# Shaping a minibinder against a heptosyltransferase

The starting design is a 69-residue, three-helix minibinder that meets its target mainly through helix 3, helped by helix 2. The target is a Flavobacteriaceae ADP-heptose:LPS heptosyltransferase, or possibly one domain of it.

Target: MVSGENFQQLKTTHQRYADVFNKLGYNLDLSNPTFPERAVLSTEMQVFLGHNFKKIIGIAPFAAHAGKMYPLNLMKQVIEALSKDYQIVLFGGGKQEIEALTAIENSFDNVVNAAGKLNLNEELDLISNLDGMLAMDSGNAHMAAMMGVKTITIWGVTHPFAGFAPFNQPNDYALVANKDEFPEIPTSIFGNKYPENYKEAAGSITPETVVRKVTEVF

Starting binder: MDPFDRLFRILRRLAKHKDPEVRERIYKSVEAVFIILAENSDDPDDGETYDEKIFALMPVLSQLVNKLD

Co-folded model of the target and the binder:
């Protein structure tokens, strides 16, 4: 149950699914996970790693619903600040997202857009080479977590305690909207229902807060 | 890539495992995948997408494969 007065972690969706497998005779123990080793990238893919031996981070700024997204103008401030010290790889999908990410790629040094350029295996291989992933409540967060990559998430109208936080990440890697300003969060499990004034709730997390967390963790 | 394509490709990789005992357990796991994908949201007012189920299922399947290797 996630409520304003008894705000506690629900059983994770990962554990709920492991329970199904375990009823079928498996013995999955998610408390001691294993992860694949960092993949060796093809020469063609090494462009995404940069050439300055900087730490490499992924940023996935999109989510399925607007209430789950950090405002893009604020994300651009985060990217500008981080591009000074990191190689940044942008993730996303679909024509509109690819176009927006290409514009960001063109606006800042040390930013490369991977969106639309990789199949799943290549994307997982690239993710395995990241020092960290900054993402929304979205698929890219889960893909990074699956690969054992440190994953910082930005949360709007959904909340990680509802059970969909990325696998095996410390709770303090989740940046959540200001509960004093937005006390009804989470408004839904999947972010598809929210009051109109909650649409940009994730924007209550300042770009400075995001940058500070990234530099502390990655 | 479409989340269903991602799940399907992961299942295909698992089904090609060299150990026949692992392959048999993976075939039995298709039932678990189907049960999970067919499960509706606990909140009837919330939309539930297969995308979120698939994303949460991927690391669980990965742990299964890693444990069986």
């Amino acid at each position: 149950m996630v409520s304003g007065e008894n705000f506690q972690q629900l059983k994770t969706t990962h554990q709920r699914y492991a329970d199904v497998f375990n009823k079928l005779g498996y013995n999955l123990d998610l408390s001691n996970p294993t992860f694949p080793e960092r993949a060796v990238l093809s020469t063609e893919m090494q462009v995404f790693l940069g050439h300055n031996f900087k730490k490499i981070i992924g940023i996935a700024p999109f989510a399925a619903h607007a209430g789950k997204m950090y405002p893009l103008n604020l994300m651009k401030q985060v990217i500008e600040a981080l591009s000074k010290d990191y190689q940044i790889v942008l993730f996303g999908g679909g024509k509109q997202e690819i176009e927006a990410l290409t514009a960001i790629e063109n606006s800042f040094d040390n930013v490369v857009n991977a969106a639309g350029k990789l199949n799943l295996n290549e994307e997982l291989d690239l993710i395995s080479n990241l020092d960290g992933m900054l993402a929304m409540d979205s698929g890219n967060a889960h893909m990074a977590a699956m690969m054992g990559v440190k994953t910082i998430t930005i949360w709007g109208v959904t909340h990680p305690f509802a059970g969909f936080a990325p696998f095996n990440q410390p709770n303090d890697y989740a940046l959540v909207a200001n509960k004093d300003e937005f006390p009804e969060i989470p408004t839904s499990i999947f972010g598809n229902k929210y009051p109109e004034n909650y649409k940009e709730a994730a924007g209550s997390i300042t770009p400075e807060t995001v940058v500070r967390k990234v530099t502390e963790v990655f | 890539m479409d989340p269903f394509d991602r799940l399907f490709r992961i299942l295909r990789r698992l089904a090609k495992h060299k150990d026949p005992e692992v392959r048999e357990r993976i075939y039995k796991s298709v039932e678990a995948v189907f049960i999970i994908l067919a499960e509706n949201s606990d909140d009837p007012d919330d939309g539930e997408t297969y995308d979120e189920k698939i994303f949460a299922l991927m690391p669980v399947l990965s742990q299964l494969v890693n444990k069986l290797d």

The binder's Leu57, Val60, Leu61 and Leu64 cover a hydrophobic patch around the target's Tyr17, Phe21 and Tyr26, while its Glu52 forms a salt bridge with the target's Lys68. All structures and changes in binding here are predicted, not measured. Each variant carries substitutions in the binder and is compared with the parent, the best design so far.

## 1. R25N/L61H/L64Y

Does R25N/L61H/L64Y make the binder bind better?

Prediction: No, it binds worse, with no reliable placement. In the parent, Arg25 touches the target's Tyr26, and both leucines cover its Phe21. More polar groups may suit that greasy surface poorly, though no substitution can be singled out.

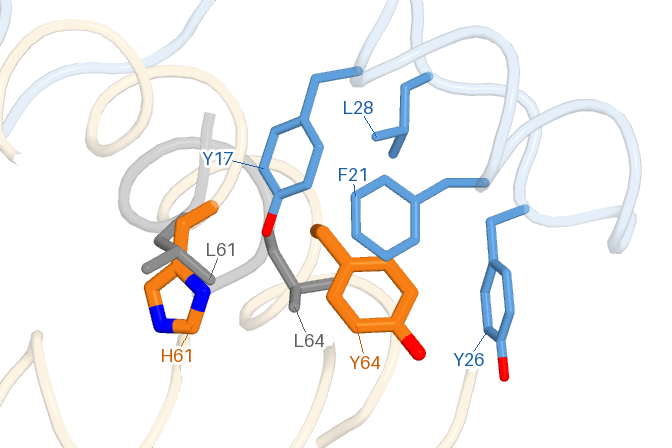
L64Y and L61H near the target's Phe21 and Tyr26, with old side chains gray, new ones orange and target residues blue. These views use one predicted model apiece and draw its polar contacts as dashes; only those that persist from model to model count as bonds in the text.

## 2. R13Y/L64F

How does R13Y/L64F affect recognition of the target?

Prediction: Recognition improves greatly, making this the parent. Arg13 only grazed the target's Asn121. Tyr13 lies against the target's Asn121, Leu124 and Met147 and hydrogen-bonds to its Asp125, a mixed surface suited to a ring with a polar tip. Phe64 keeps the leucine's partners, so Tyr13 is the likelier contributor, though it is not tested alone.

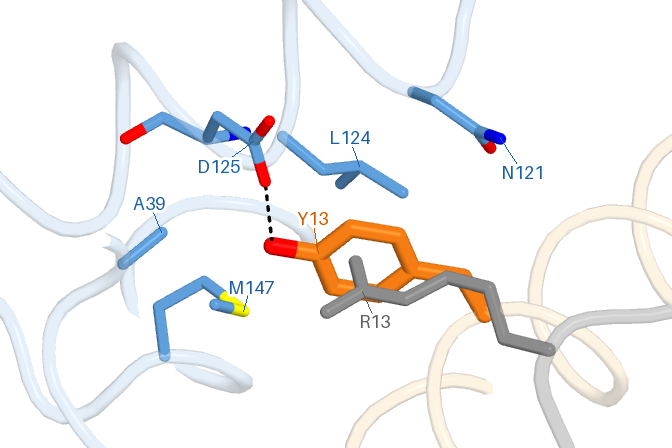
R13Y by the target's Asn121, Leu124, Asp125 and Met147, with the old binder laid onto the new pose.

## 3. L57M/V60M

Is L57M/V60M a tighter or looser binder than the parent?

Prediction: Neither; affinity is about the same. Met57 adds the target's Phe21 to its Tyr17 contact, while Met60 trades the target's His14 and Phe21 for Leu30. Flexible hydrophobic side chains seem to cover this patch comparably. The parent stays.

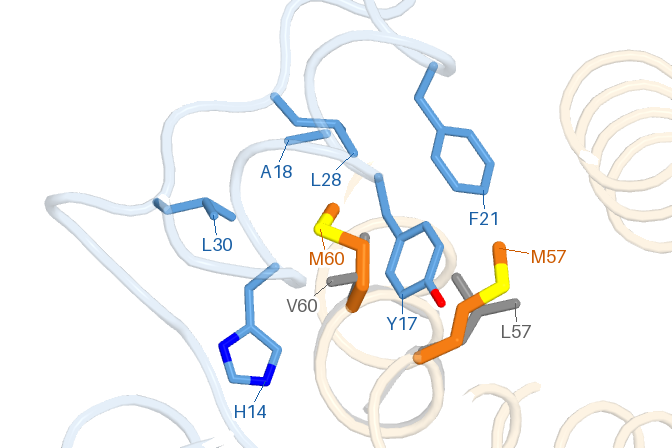
V60M and L57M among the target's His14, Tyr17, Phe21 and Leu30.

## 4. Y13F/L14V/G47N

After Y13F/L14V/G47N, does the binder bind more or less avidly?

Prediction: Far less avidly, it seems, and no dependable pose emerges. Phe13 lacks the hydroxyl that bonded to the target's Asp125, and Val14 shortens a side chain that reached its Met146. Either could matter, as could replacing flexible Gly47 in helix 3.

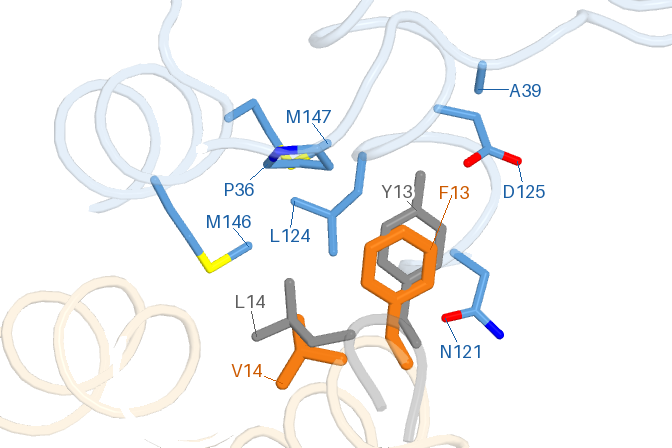
Y13F and L14V beside the target's Asp125, Met146 and Met147.

## 5. R6F/I36Y/P59F

Is it true that R6F/I36Y/P59F would leave binding unaffected?

Prediction: No, binding would drop steeply. Phe6 gains the target's Leu120, and Tyr36 keeps its predecessor's partners. Phe59 exchanges the target's His14 for Phe35. The binder shifts, bringing its Glu52 near the target's similarly charged Asp137. Perhaps the larger rings cannot fit the original pose.

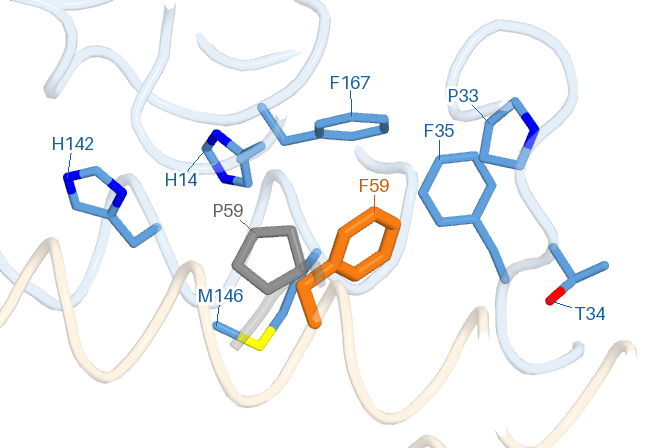
P59F among the target's His14, Phe35, Met146 and Phe167.

## 6. R9A/L57V

Does R9A/L57V improve binding?

Prediction: No, binding stays about the same, so the parent stands. Ala9 nearly loses the target's Leu120, Val57 still meets its Tyr17, and the binder's Lys16 gains a salt bridge to the target's Asp125. Neither long side chain appears essential.

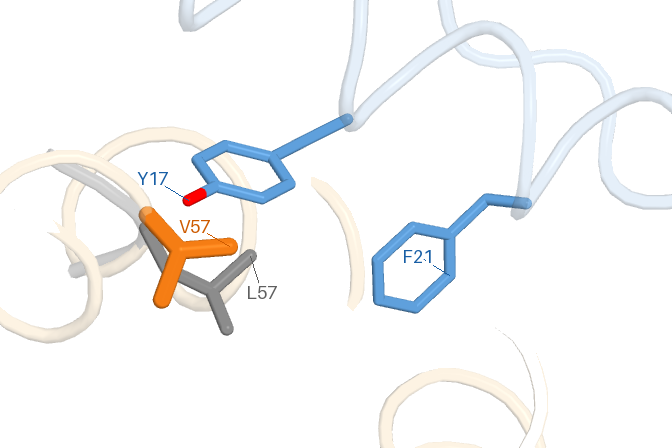
L57V beside the target's Tyr17 and Phe21.

## 7. V33L/D46S/V60S

What does V33L/D46S/V60S do to recognition?

Prediction: Recognition suffers badly, leaving the pose uncertain. The parent's Val33 and Val60 both touch the target's Phe21, and its Asp46 touches the target's Phe190. A small, polar serine at 60 plausibly leaves hydrophobic surface uncovered, but the other substitutions may contribute.

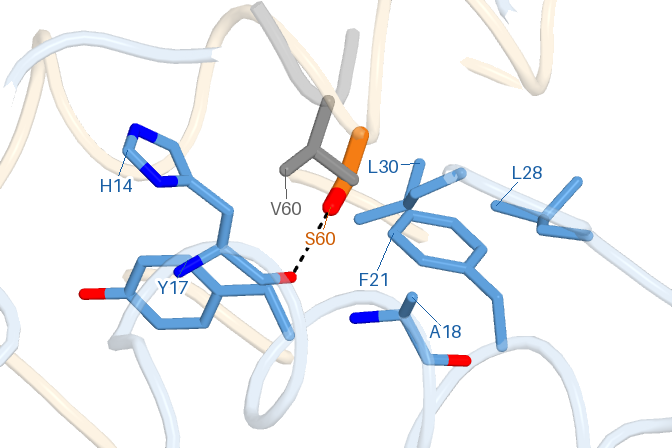
V60S facing the target's His14, Tyr17, Ala18 and Phe21.

## 8. D46Y/K53I

Does D46Y/K53I bind more tightly or loosely than the parent?

Prediction: More loosely. Asp46 touched the target's Phe190 and made a backbone hydrogen bond to its Asn192, whereas Tyr46 finds no lasting partner. Ile53 gives up Phe190 and a backbone hydrogen bond to the target's Tyr17. Loosening around Phe190 may explain the decline.

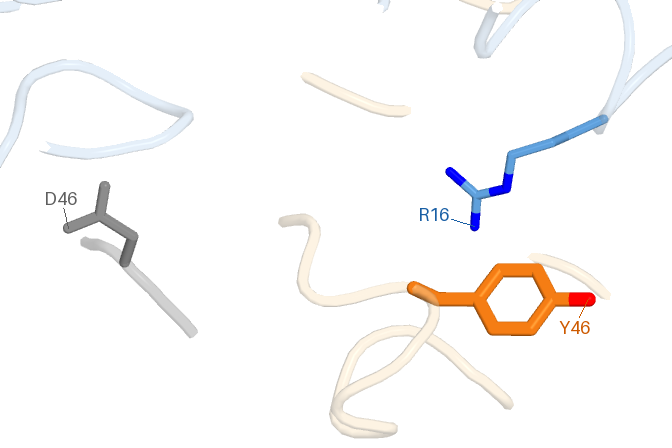
D46Y and the target's Arg16, with the old binder laid onto the new pose.

## 9. Y13L/V60L/K67Y

Is the target held more or less avidly after Y13L/V60L/K67Y?

Prediction: Less avidly, it seems. Leu60 adds the target's Leu30, and Tyr67 adds its Tyr26. Leu13, however, keeps only the target's Asn121, losing Leu124, Met147 and the Asp125 hydrogen bond. That loss probably outweighs the additions.

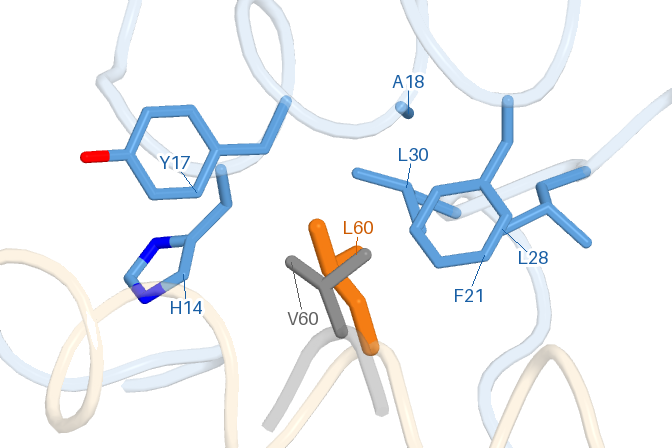
V60L among the target's His14, Tyr17, Phe21 and Leu30.

## 10. I54E/L57E

Would I54E/L57E leave binding unchanged?

Prediction: No, binding would fall sharply, with no trustworthy pose. The parent's Leu57 rests against the target's Tyr17, which its Ile54 just brushes. Burying carboxylates beside an aromatic patch costs them their water, a likely reason for the drop.

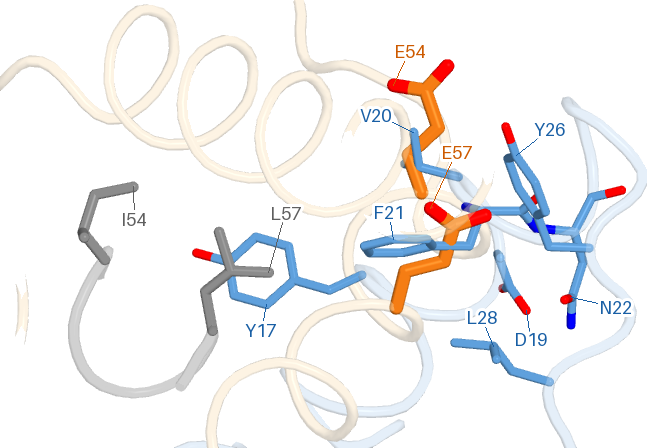
L57E and I54E near the target's Tyr17 and Phe21, with the variant laid onto the parent's pose.

## 11. V30Q/Q63N/F64A

Does V30Q/Q63N/F64A strengthen binding?

Prediction: No, binding stays about level, and the parent remains. Gln30 makes no stable contact where valine made little. Asn63 loses the target's Phe167 but adds a hydrogen bond to its Thr34. Ala64 loses the target's Tyr26 yet retains Phe21 and Leu28, suggesting that a ring at 64 is dispensable in this combination.

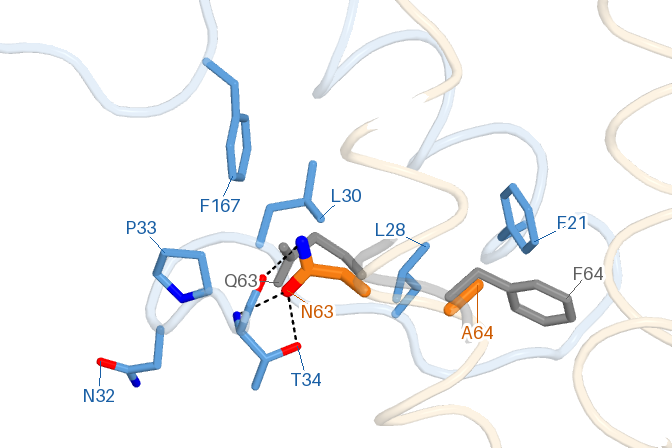
Q63N and F64A near the target's Phe21, Leu28, Thr34 and Phe167.

## 12. L37I/N66R/K67S

How does recognition respond to L37I/N66R/K67S?

Prediction: Recognition improves, and this becomes the parent. Arg66 keeps the asparagine's hydrogen bonds to the target's Thr34, adds one to its Phe35 backbone, and lies along that loop to Pro36. Arginine's reach and hydrogen-bond donors probably help, since Ile37 merely retains the target's Tyr17 and Ser67 gives up its Asn27.

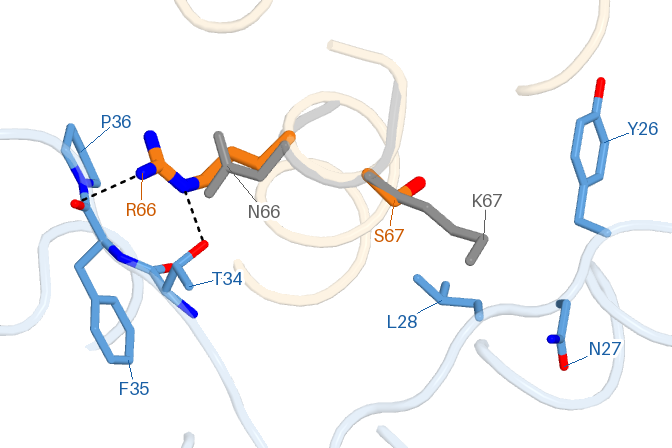
N66R and K67S near the target's Asn27, Thr34, Phe35 and Pro36.

## 13. V33E/S62V/F64K

Relative to the parent, is V33E/S62V/F64K tighter or looser?

Prediction: Much looser. Glu33 and Lys64 each hydrogen-bond to the target's Tyr26, but both put charge against its Phe21. Val62 trades the target's Met146 for Pro36. The new bonds probably cannot repay the cost of burying those charges.

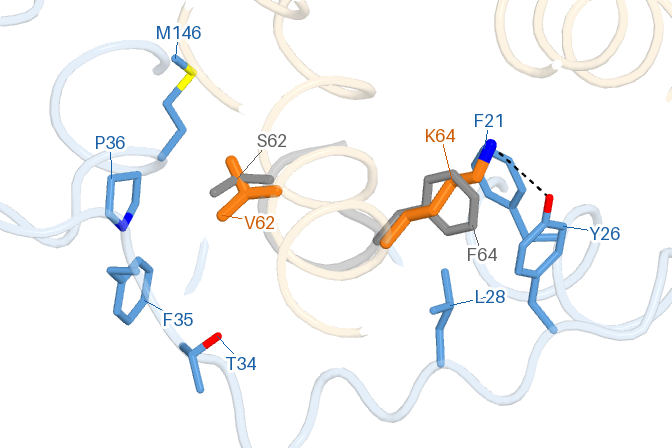
F64K and S62V near the target's Phe21, Tyr26, Pro36 and Met146.

## 14. E48D/K53I/F55N

With E48D/K53I/F55N, is binding more or less avid?

Prediction: More avid, it seems, so this is the new parent. Ile53 meets the target's Phe190, a sensible hydrophobic pairing that this parent's lysine lacks. Asn55 keeps the target's Gly139 and His142, and Asp48 only skims its His65. K53I also appears in the weaker variant 8, so context seems to matter, and the contacts do not settle the credit.

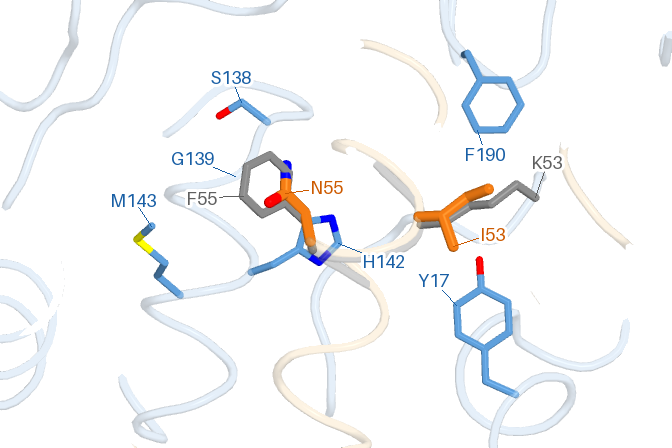
F55N and K53I by the target's Gly139, His142 and Phe190.

## 15. S29A/N40E/L57F

Is it true that S29A/N40E/L57F would make no difference to binding?

Prediction: Yes, essentially none, and the parent is kept. Phe57 adds the target's Phe21, Ala29 loses it, and Glu40 lacks the asparagine's hydrogen bond to the target's Arg16. Gains and losses may cancel.

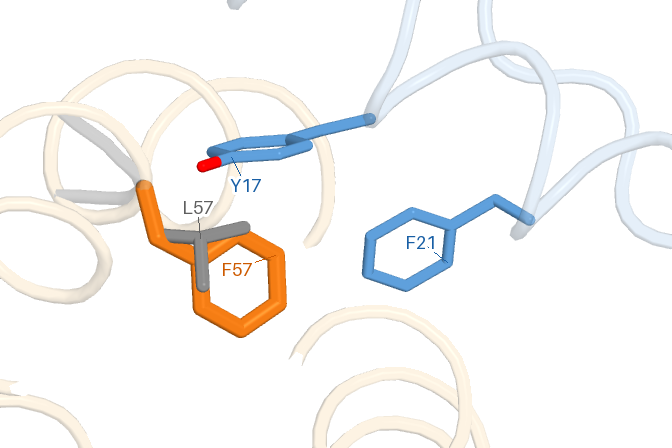
L57F beside the target's Tyr17 and Phe21.

## The resulting design

Variant 14 is the best overall, predicted to bind far better than the start, with a confidently modelled interface. It carries R13Y/L37I/E48D/K53I/F55N/L64F/N66R/K67S.

Final binder: MDPFDRLFRILRYLAKHKDPEVRERIYKSVEAVFIIIAENSDDPDDGDTYDEIINALMPVLSQFVRSLD

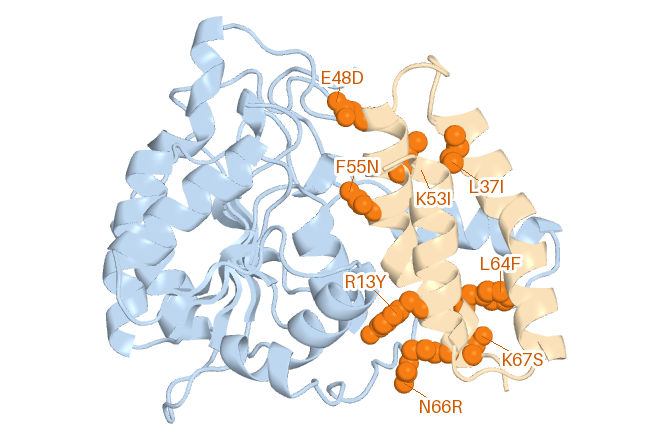
The final complex, with the target pale blue, the binder pale orange and side chains that differ from the start as orange spheres.

## What this target wants

The predictions favor tyrosine at binder position 13, pairing a ring for the target's Leu124 and Met147 with a hydroxyl for its Asp125. They also favor arginine at 66, reaching along the backbone of the target's Thr34 and Phe35. Isoleucine at 53 suits the target's Phe190 in the final setting, and the binder's Glu52 keeps its salt bridge to the target's Lys68.

Across the target's Tyr17, Phe21 and Tyr26 patch, the predictions favor hydrophobic side chains at binder positions 57, 60, 61 and 64, with considerable freedom of size at 57 and 64. They disfavor charge at 33, 54, 57 or 64, serine at 60, and a bulky replacement for the binder's Pro59. Because every variant combines substitutions, each preference remains an inference.